The target is a DUF3168 domain-containing protein from Actinomycetes, or possibly one domain of it.

Target sequence: MRPPDIKQQLLAHLADILAVPAYSTRPDGPDAPVRFVRVTATGGDGRHSRVAYTVQLTIDSYAESTGRAARLAMDVDEAMHALPATPLPVTTPVTGTAPAESPDPDTTQARYTATYQLPTIIQ

Starting binder sequence: SESIRRFIRLLRRSIRQNRATARRRQARVAAAGGRGDEDENFVISFSLANIPRLTRRVEAAERALQ

Computed backbone of the complex, before any changes:
């Protein structure tokens, strides 16, 4: 049985509960939304490669103003720490940095960034 | 373990980022005569609240490294 793709499950989950588009690659071009989240895999460890392992993900929250990006990032943070109570294969404890203002030089939107470590279970 | 050490570095960077944002935005409010709008005031308080939370996470991660 293959390990689940936690990043893809998380993209769908965040898009659903936050009602914003969620991407693995930052959209650009004339139709790109102003308000969205981006999820990037930024590491993990092999502590328990057969049964359990930790996935590290970075989540960027984009919006039209710094305050709106911060509020979106706070909602993301709440959702990430609530993951063990969802059907996703994430257990406690979820830990992470705090969302921090991190302007993207390639866009005029405001951005907040945080990194999370997710204990996951392979079944 | 090296994985824990890398995460401690990320936590400390987040502390620095939140402190810098709070200081920069507080200085802007002071320069403007002590009035910040709702978004700026939220960003300041959010950044300040994050620092003790992150500090506790650094301490927990350092204990796990022992």

All structures and binding effects described here are computed predictions, and none has been measured.

## Trial 1

After I4V/F42R, the binder is predicted to hold the target far more loosely than the template (the starting design) does. Binder I4 has no steady target contact, but F42, on helix 2, rests against A70, R71 and M74 of a target helix. The variant has no reliable bound position. Arginine probably suits this patch poorly, bringing positive charge beside target R71, though I4V may contribute.

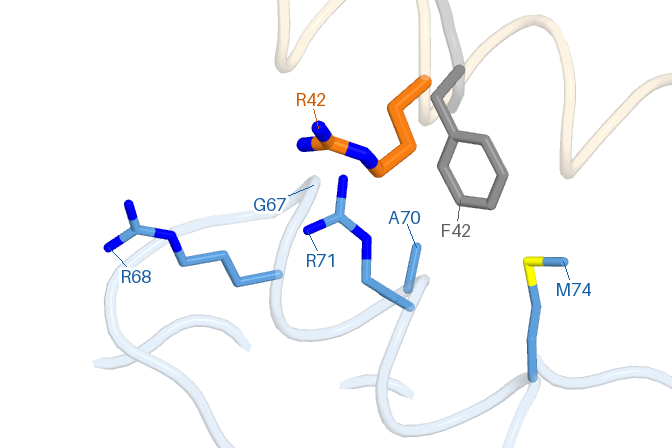
F42R near target A70, R71 and M74, with the old side chain gray, the new one orange and target residues blue. Dashes in these pictures mark polar contacts in a single prediction; the text follows the consensus of the predictions, so the two can differ.

## Trial 2

Predicted affinity improves after F7Y/L54V. On binder helix 1, Y7 still lies against target T95 and G96, gives up Q117 and adds a hydrogen bond to the G96 backbone. On helix 2, the smaller V54 keeps target A98 but loses T97. Elsewhere, binder N18 gains a hydrogen bond to the target P99 backbone, while binder S3 and D39 lose polar links to target D45 and R71, respectively. The new backbone bonds may explain the gain, but neither replacement is tested alone. Both enter the template.

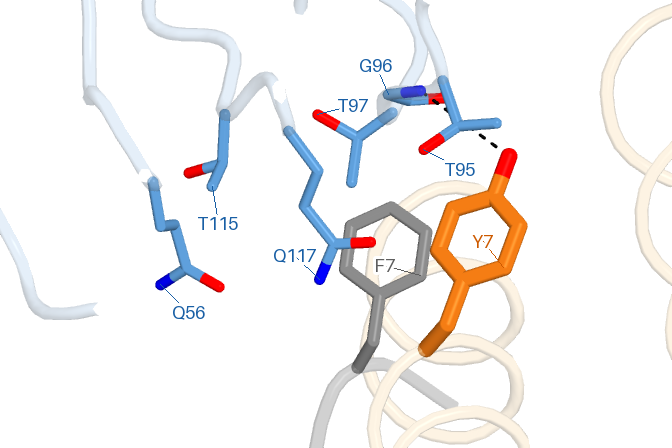
F7Y beside target T95, G96, T97 and Q117.

## Trial 3

Binding after L11V/N18D is expected to be sharply reduced. In the template, helix 1 uses L11 to cover target T97 and N18 to bond with the target P99 backbone. The variant cannot be placed with confidence. Valine is shorter and less favorable in a helix, and aspartate lacks asparagine's hydrogen-bond donor, so either could be responsible.

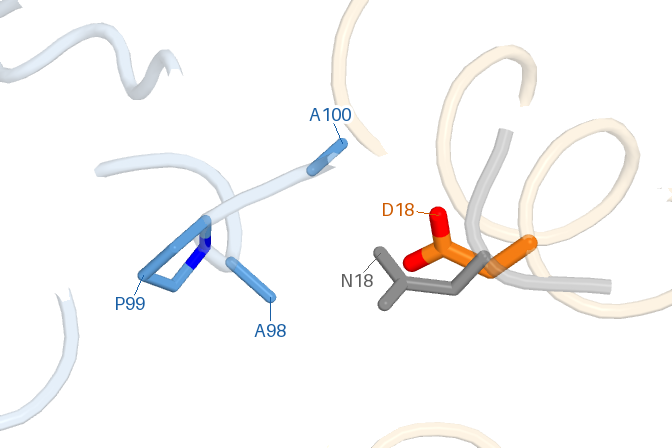
N18D near target A98, P99 and A100.

## Trial 4

With F42D/F46Y, the binder is predicted to bind much less avidly. Both phenylalanines meet target A70 and M74, with F42 also reaching target R71 and F46 reaching target P99 and Y112. No dependable complex emerges. A carboxylate and a hydroxyl are plausibly costly to bury on this largely nonpolar surface, even with R71 nearby.

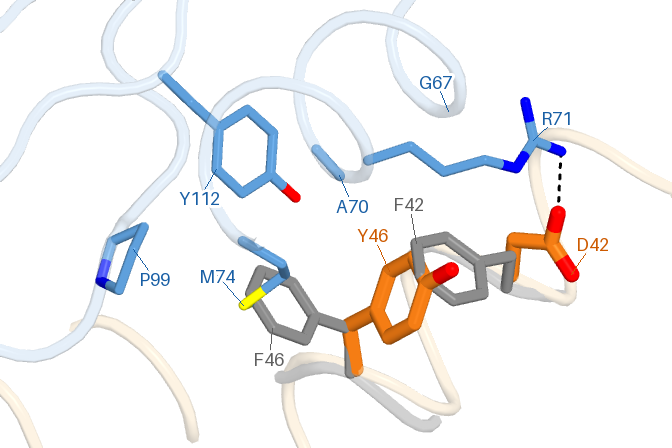
F42D/F46Y with target A70, R71, M74, P99 and Y112.

## Trial 5

In the prediction, the D39P/F42K variant is severely impaired and has no well-defined placement. Binder D39, early in helix 2, hydrogen-bonds to target S65 and touches G67. Proline cannot make that side-chain bond, while lysine swaps the F42 ring for a positive charge near target R71. Both are plausible causes.

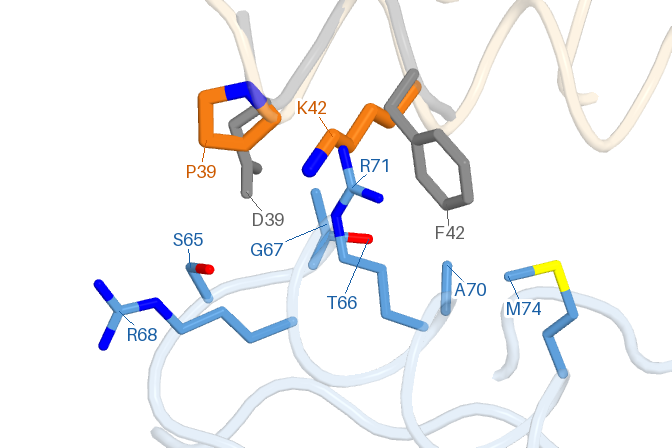
D39P/F42K near target S65, G67, A70, R71 and M74.

## Trial 6

After R6D/N18R, the modelled hold on the target is far weaker than the template's, and the bound position is uncertain. Binder R6 has no steady target contact, although aspartate reverses its charge on helix 1. Arginine at position 18 may be too long to reproduce asparagine's bond to the target P99 backbone.

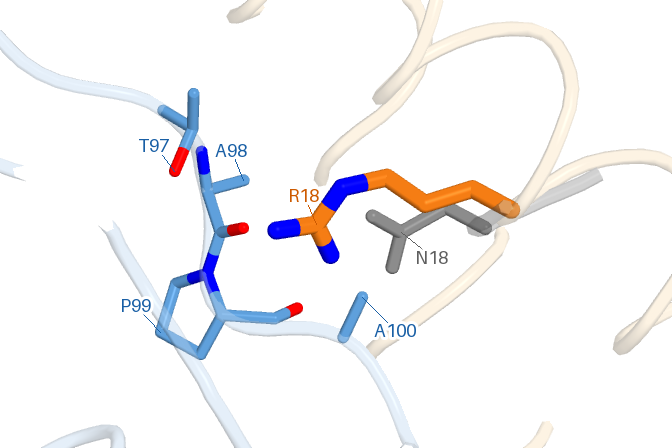
N18R near target T97, A98, P99 and A100.

## Trial 7

Computed affinity falls steeply after L11F/R24N. In the template, L11 touches target T97 and R24 forms a salt bridge with target E101. The variant sits differently, with F11 against target A85 and N24 making no steady contact. Losing the charge pair may help release helix 1 from its site, and the bulkier ring may contribute.

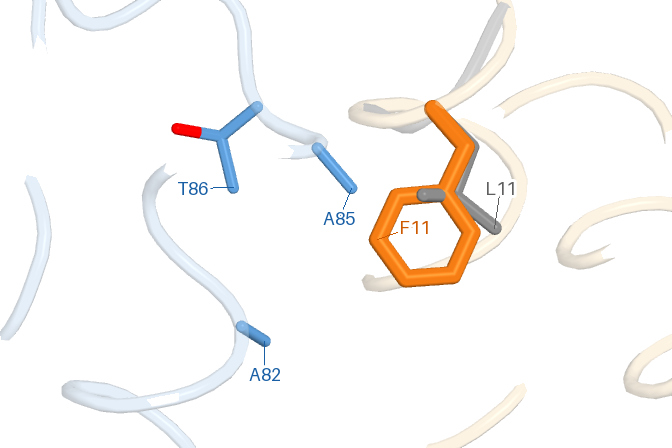
L11F with target A82, A85 and T86.

## Trial 8

Binding after S14N/E62Q is predicted to improve. On helix 1, N14 preserves serine's contact with target T97 and its hydrogen bond to the A98 backbone, and now also nestles against A98. Binder position 62 has no steady contact before or after, and binder N18 loses its bond to target P99. Asparagine's fuller fit along this loop is a likely explanation, though removing the charge at 62 could matter. Both replacements join the template.

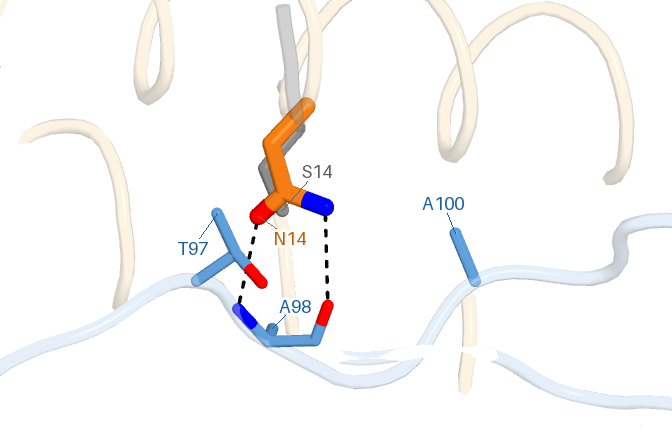
S14N beside target T97, A98 and A100.

## Trial 9

With L10I/N50A, the binder is expected to bind far less avidly, and no trustworthy placement is found. Binder L10 lies against target T97 and T115, while N50, on helix 2, touches target A98 and hydrogen-bonds to the P99 backbone. Alanine cannot supply that bond, and isoleucine's branching may alter the fit of helix 1.

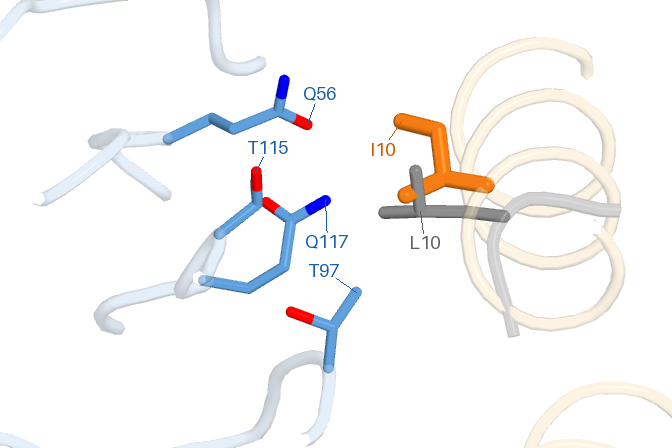
L10I near target Q56, T97, T115 and Q117.

## Trial 10

The E38R/F42Y variant has greatly impaired predicted binding, with no clear position on the target. Binder E38 forms a salt bridge with target R71, which arginine would turn into a repulsion. Tyrosine keeps the ring at 42 but adds a hydroxyl that the patch around target A70 and M74 may not accommodate. Their separate effects are unknown.

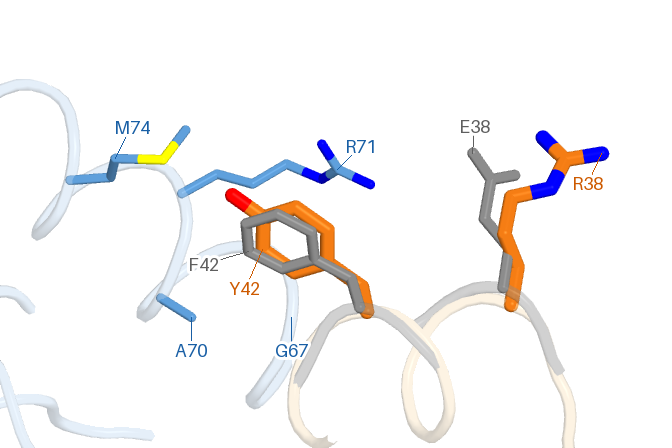
E38R/F42Y near target G67, A70, R71 and M74.

## Trial 11

After L11F/F42I, the binder is predicted to hold on more loosely than the template does. F11 touches target G96 as well as T97, but I42 keeps only target R71, losing A70 and M74. Binder F46 picks up target R71, while binder Y7 loses its contact and hydrogen bond with target G96, and binder R25 leaves target T66. Isoleucine seems to cover the helical patch less fully than phenylalanine, and F11 may crowd Y7.

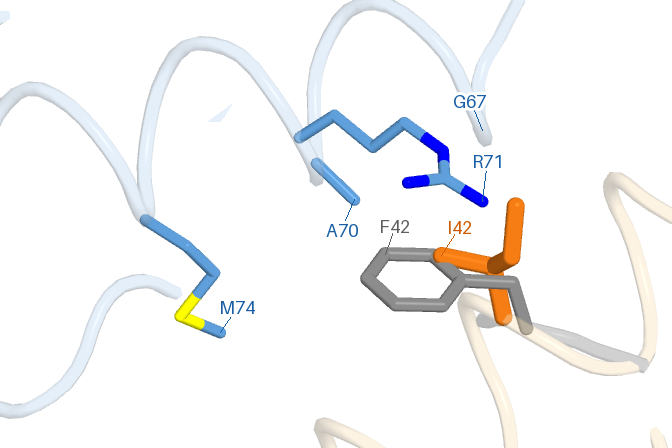
F42I beside target G67, A70, R71 and M74.

## Trial 12

Modelled affinity is greatly reduced after L11F/D39T. Template D39 hydrogen-bonds to target S65 and the backbone of G67 and R68, and touches T66 and G67. The variant shifts, putting T39 against target V51 and F11 against target A85. Aspartate suits the exposed backbone NH groups at the start of a target helix, and threonine probably cannot replace it. F11 is compatible with the original site in trial 11, which suggests that D39T contributes to the move.

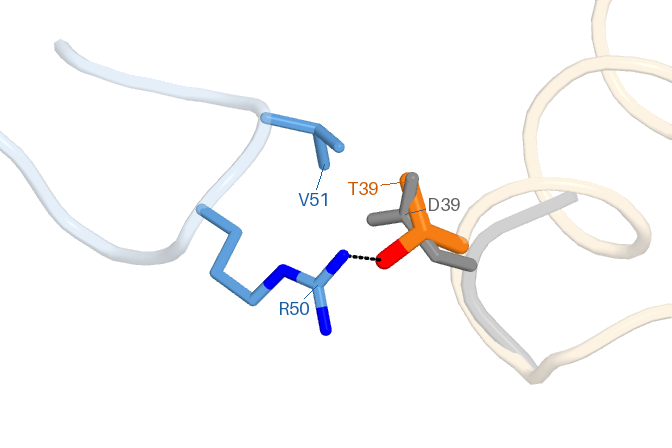
D39T with target R50 and V51.

## Trial 13

Binding after N18E/T21A is computed to be much weaker, and the complex is poorly defined. Binder N18 now only grazes target A98, P99 and A100, while T21 rests against target E101. Glutamate may bring unwelcome negative charge toward E101, and alanine offers less surface to meet it.

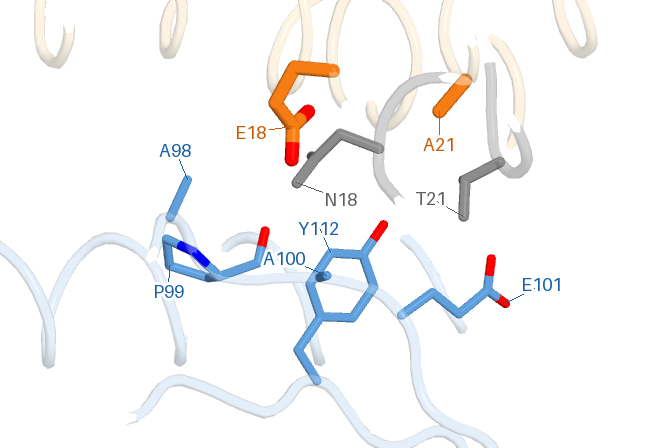
N18E/T21A near target A98, P99, A100 and E101.

## Trial 14

With L11A/F46A, the binder is predicted to bind much less avidly and finds no convincing position. Shortening L11 would uncover target T97, and removing the F46 ring would vacate the space among target A70, M74, P99 and Y112. Lost nonpolar contact from both binder helices is the probable cause.

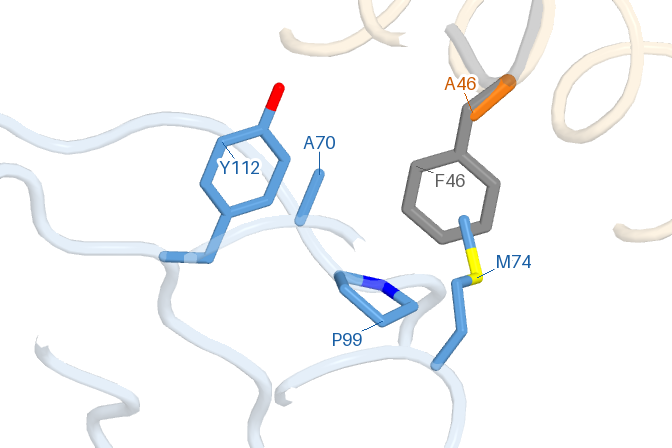
F46A with target A70, M74, P99 and Y112.

## Trial 15

By prediction, the N18W/T21H variant is heavily impaired, with no reliable placement. Two rings replace compact helix 1 side chains, one skimming target A98 to A100 and the other touching target E101. They may crowd this loop, although the light contacts of N18 do not themselves explain so large a loss.

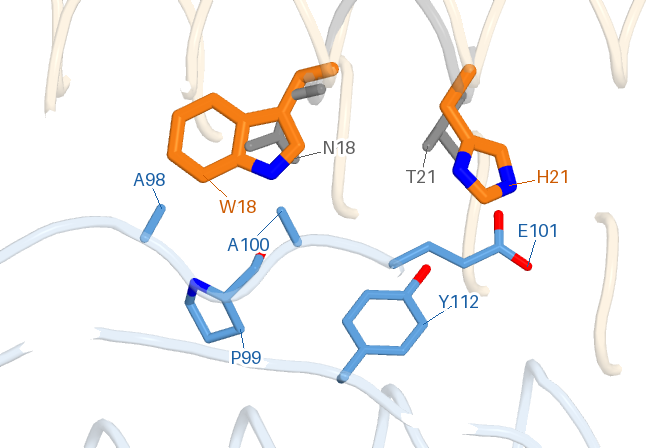
N18W/T21H near target A98, P99, A100 and E101.

## Trial 16

After G36S/S45A, the binder is expected to hold the target more tightly than the template does. Neither position 36, in the binder's connecting loop, nor 45, on helix 2, makes steady target contact before or after, so contacts do not explain the gain. Serine may restrain the loop, and alanine generally favors helices. Both replacements are kept.

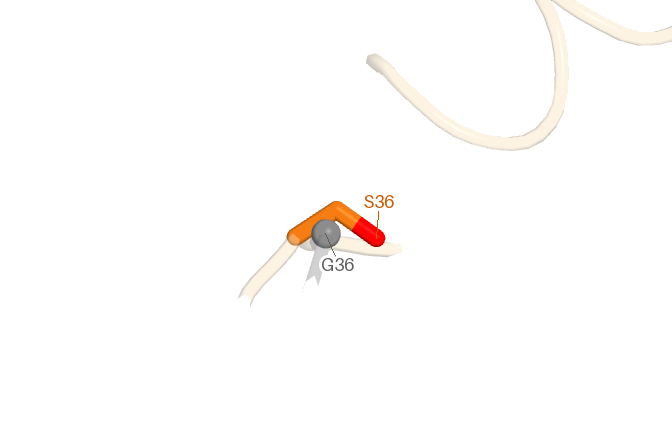
G36S, with no target residue close enough to be drawn.

## Final design

The best design carries F7Y/S14N/G36S/S45A/L54V/E62Q and is predicted to bind far better than the starting design, with a confidently modelled interface.

Final binder sequence: SESIRRYIRLLRRNIRQNRATARRRQARVAAAGGRSDEDENFVIAFSLANIPRVTRRVEAAQRALQ

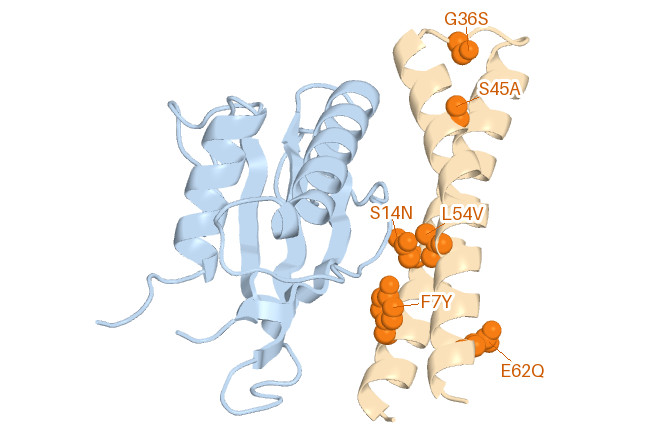
The final complex, with the target pale blue, the binder pale orange and side chains that differ from the start as orange spheres.

## What the target wants

Because replacements come in pairs, preferences at single positions are inferences. The predictions favor phenylalanines at binder positions 42 and 46, covering target A70, R71, M74, P99 and Y112. Every variant altering either fares worse, whether with a charge, a hydroxyl or a smaller side chain.

Along the target loop from T95 to A100, they favor hydrogen bonds to the backbone: binder Y7 to G96, N14 to A98, N50 to P99, and R57 to G96 and T97. Beside these, binder L10 and L11 supply nonpolar cover for target T97, and V54 for target A98. The leucines and a compact, neutral N18 are best retained.

At the edges, the favored design has binder D39 at target S65 and G67, T21 and the positive R24 and R25 at target E101, and S3 and R6 at target D45. The predictions argue against removing the aspartate at 39 or the charge at 24, and against placing positive charge near target R71 or negative charge near target E101.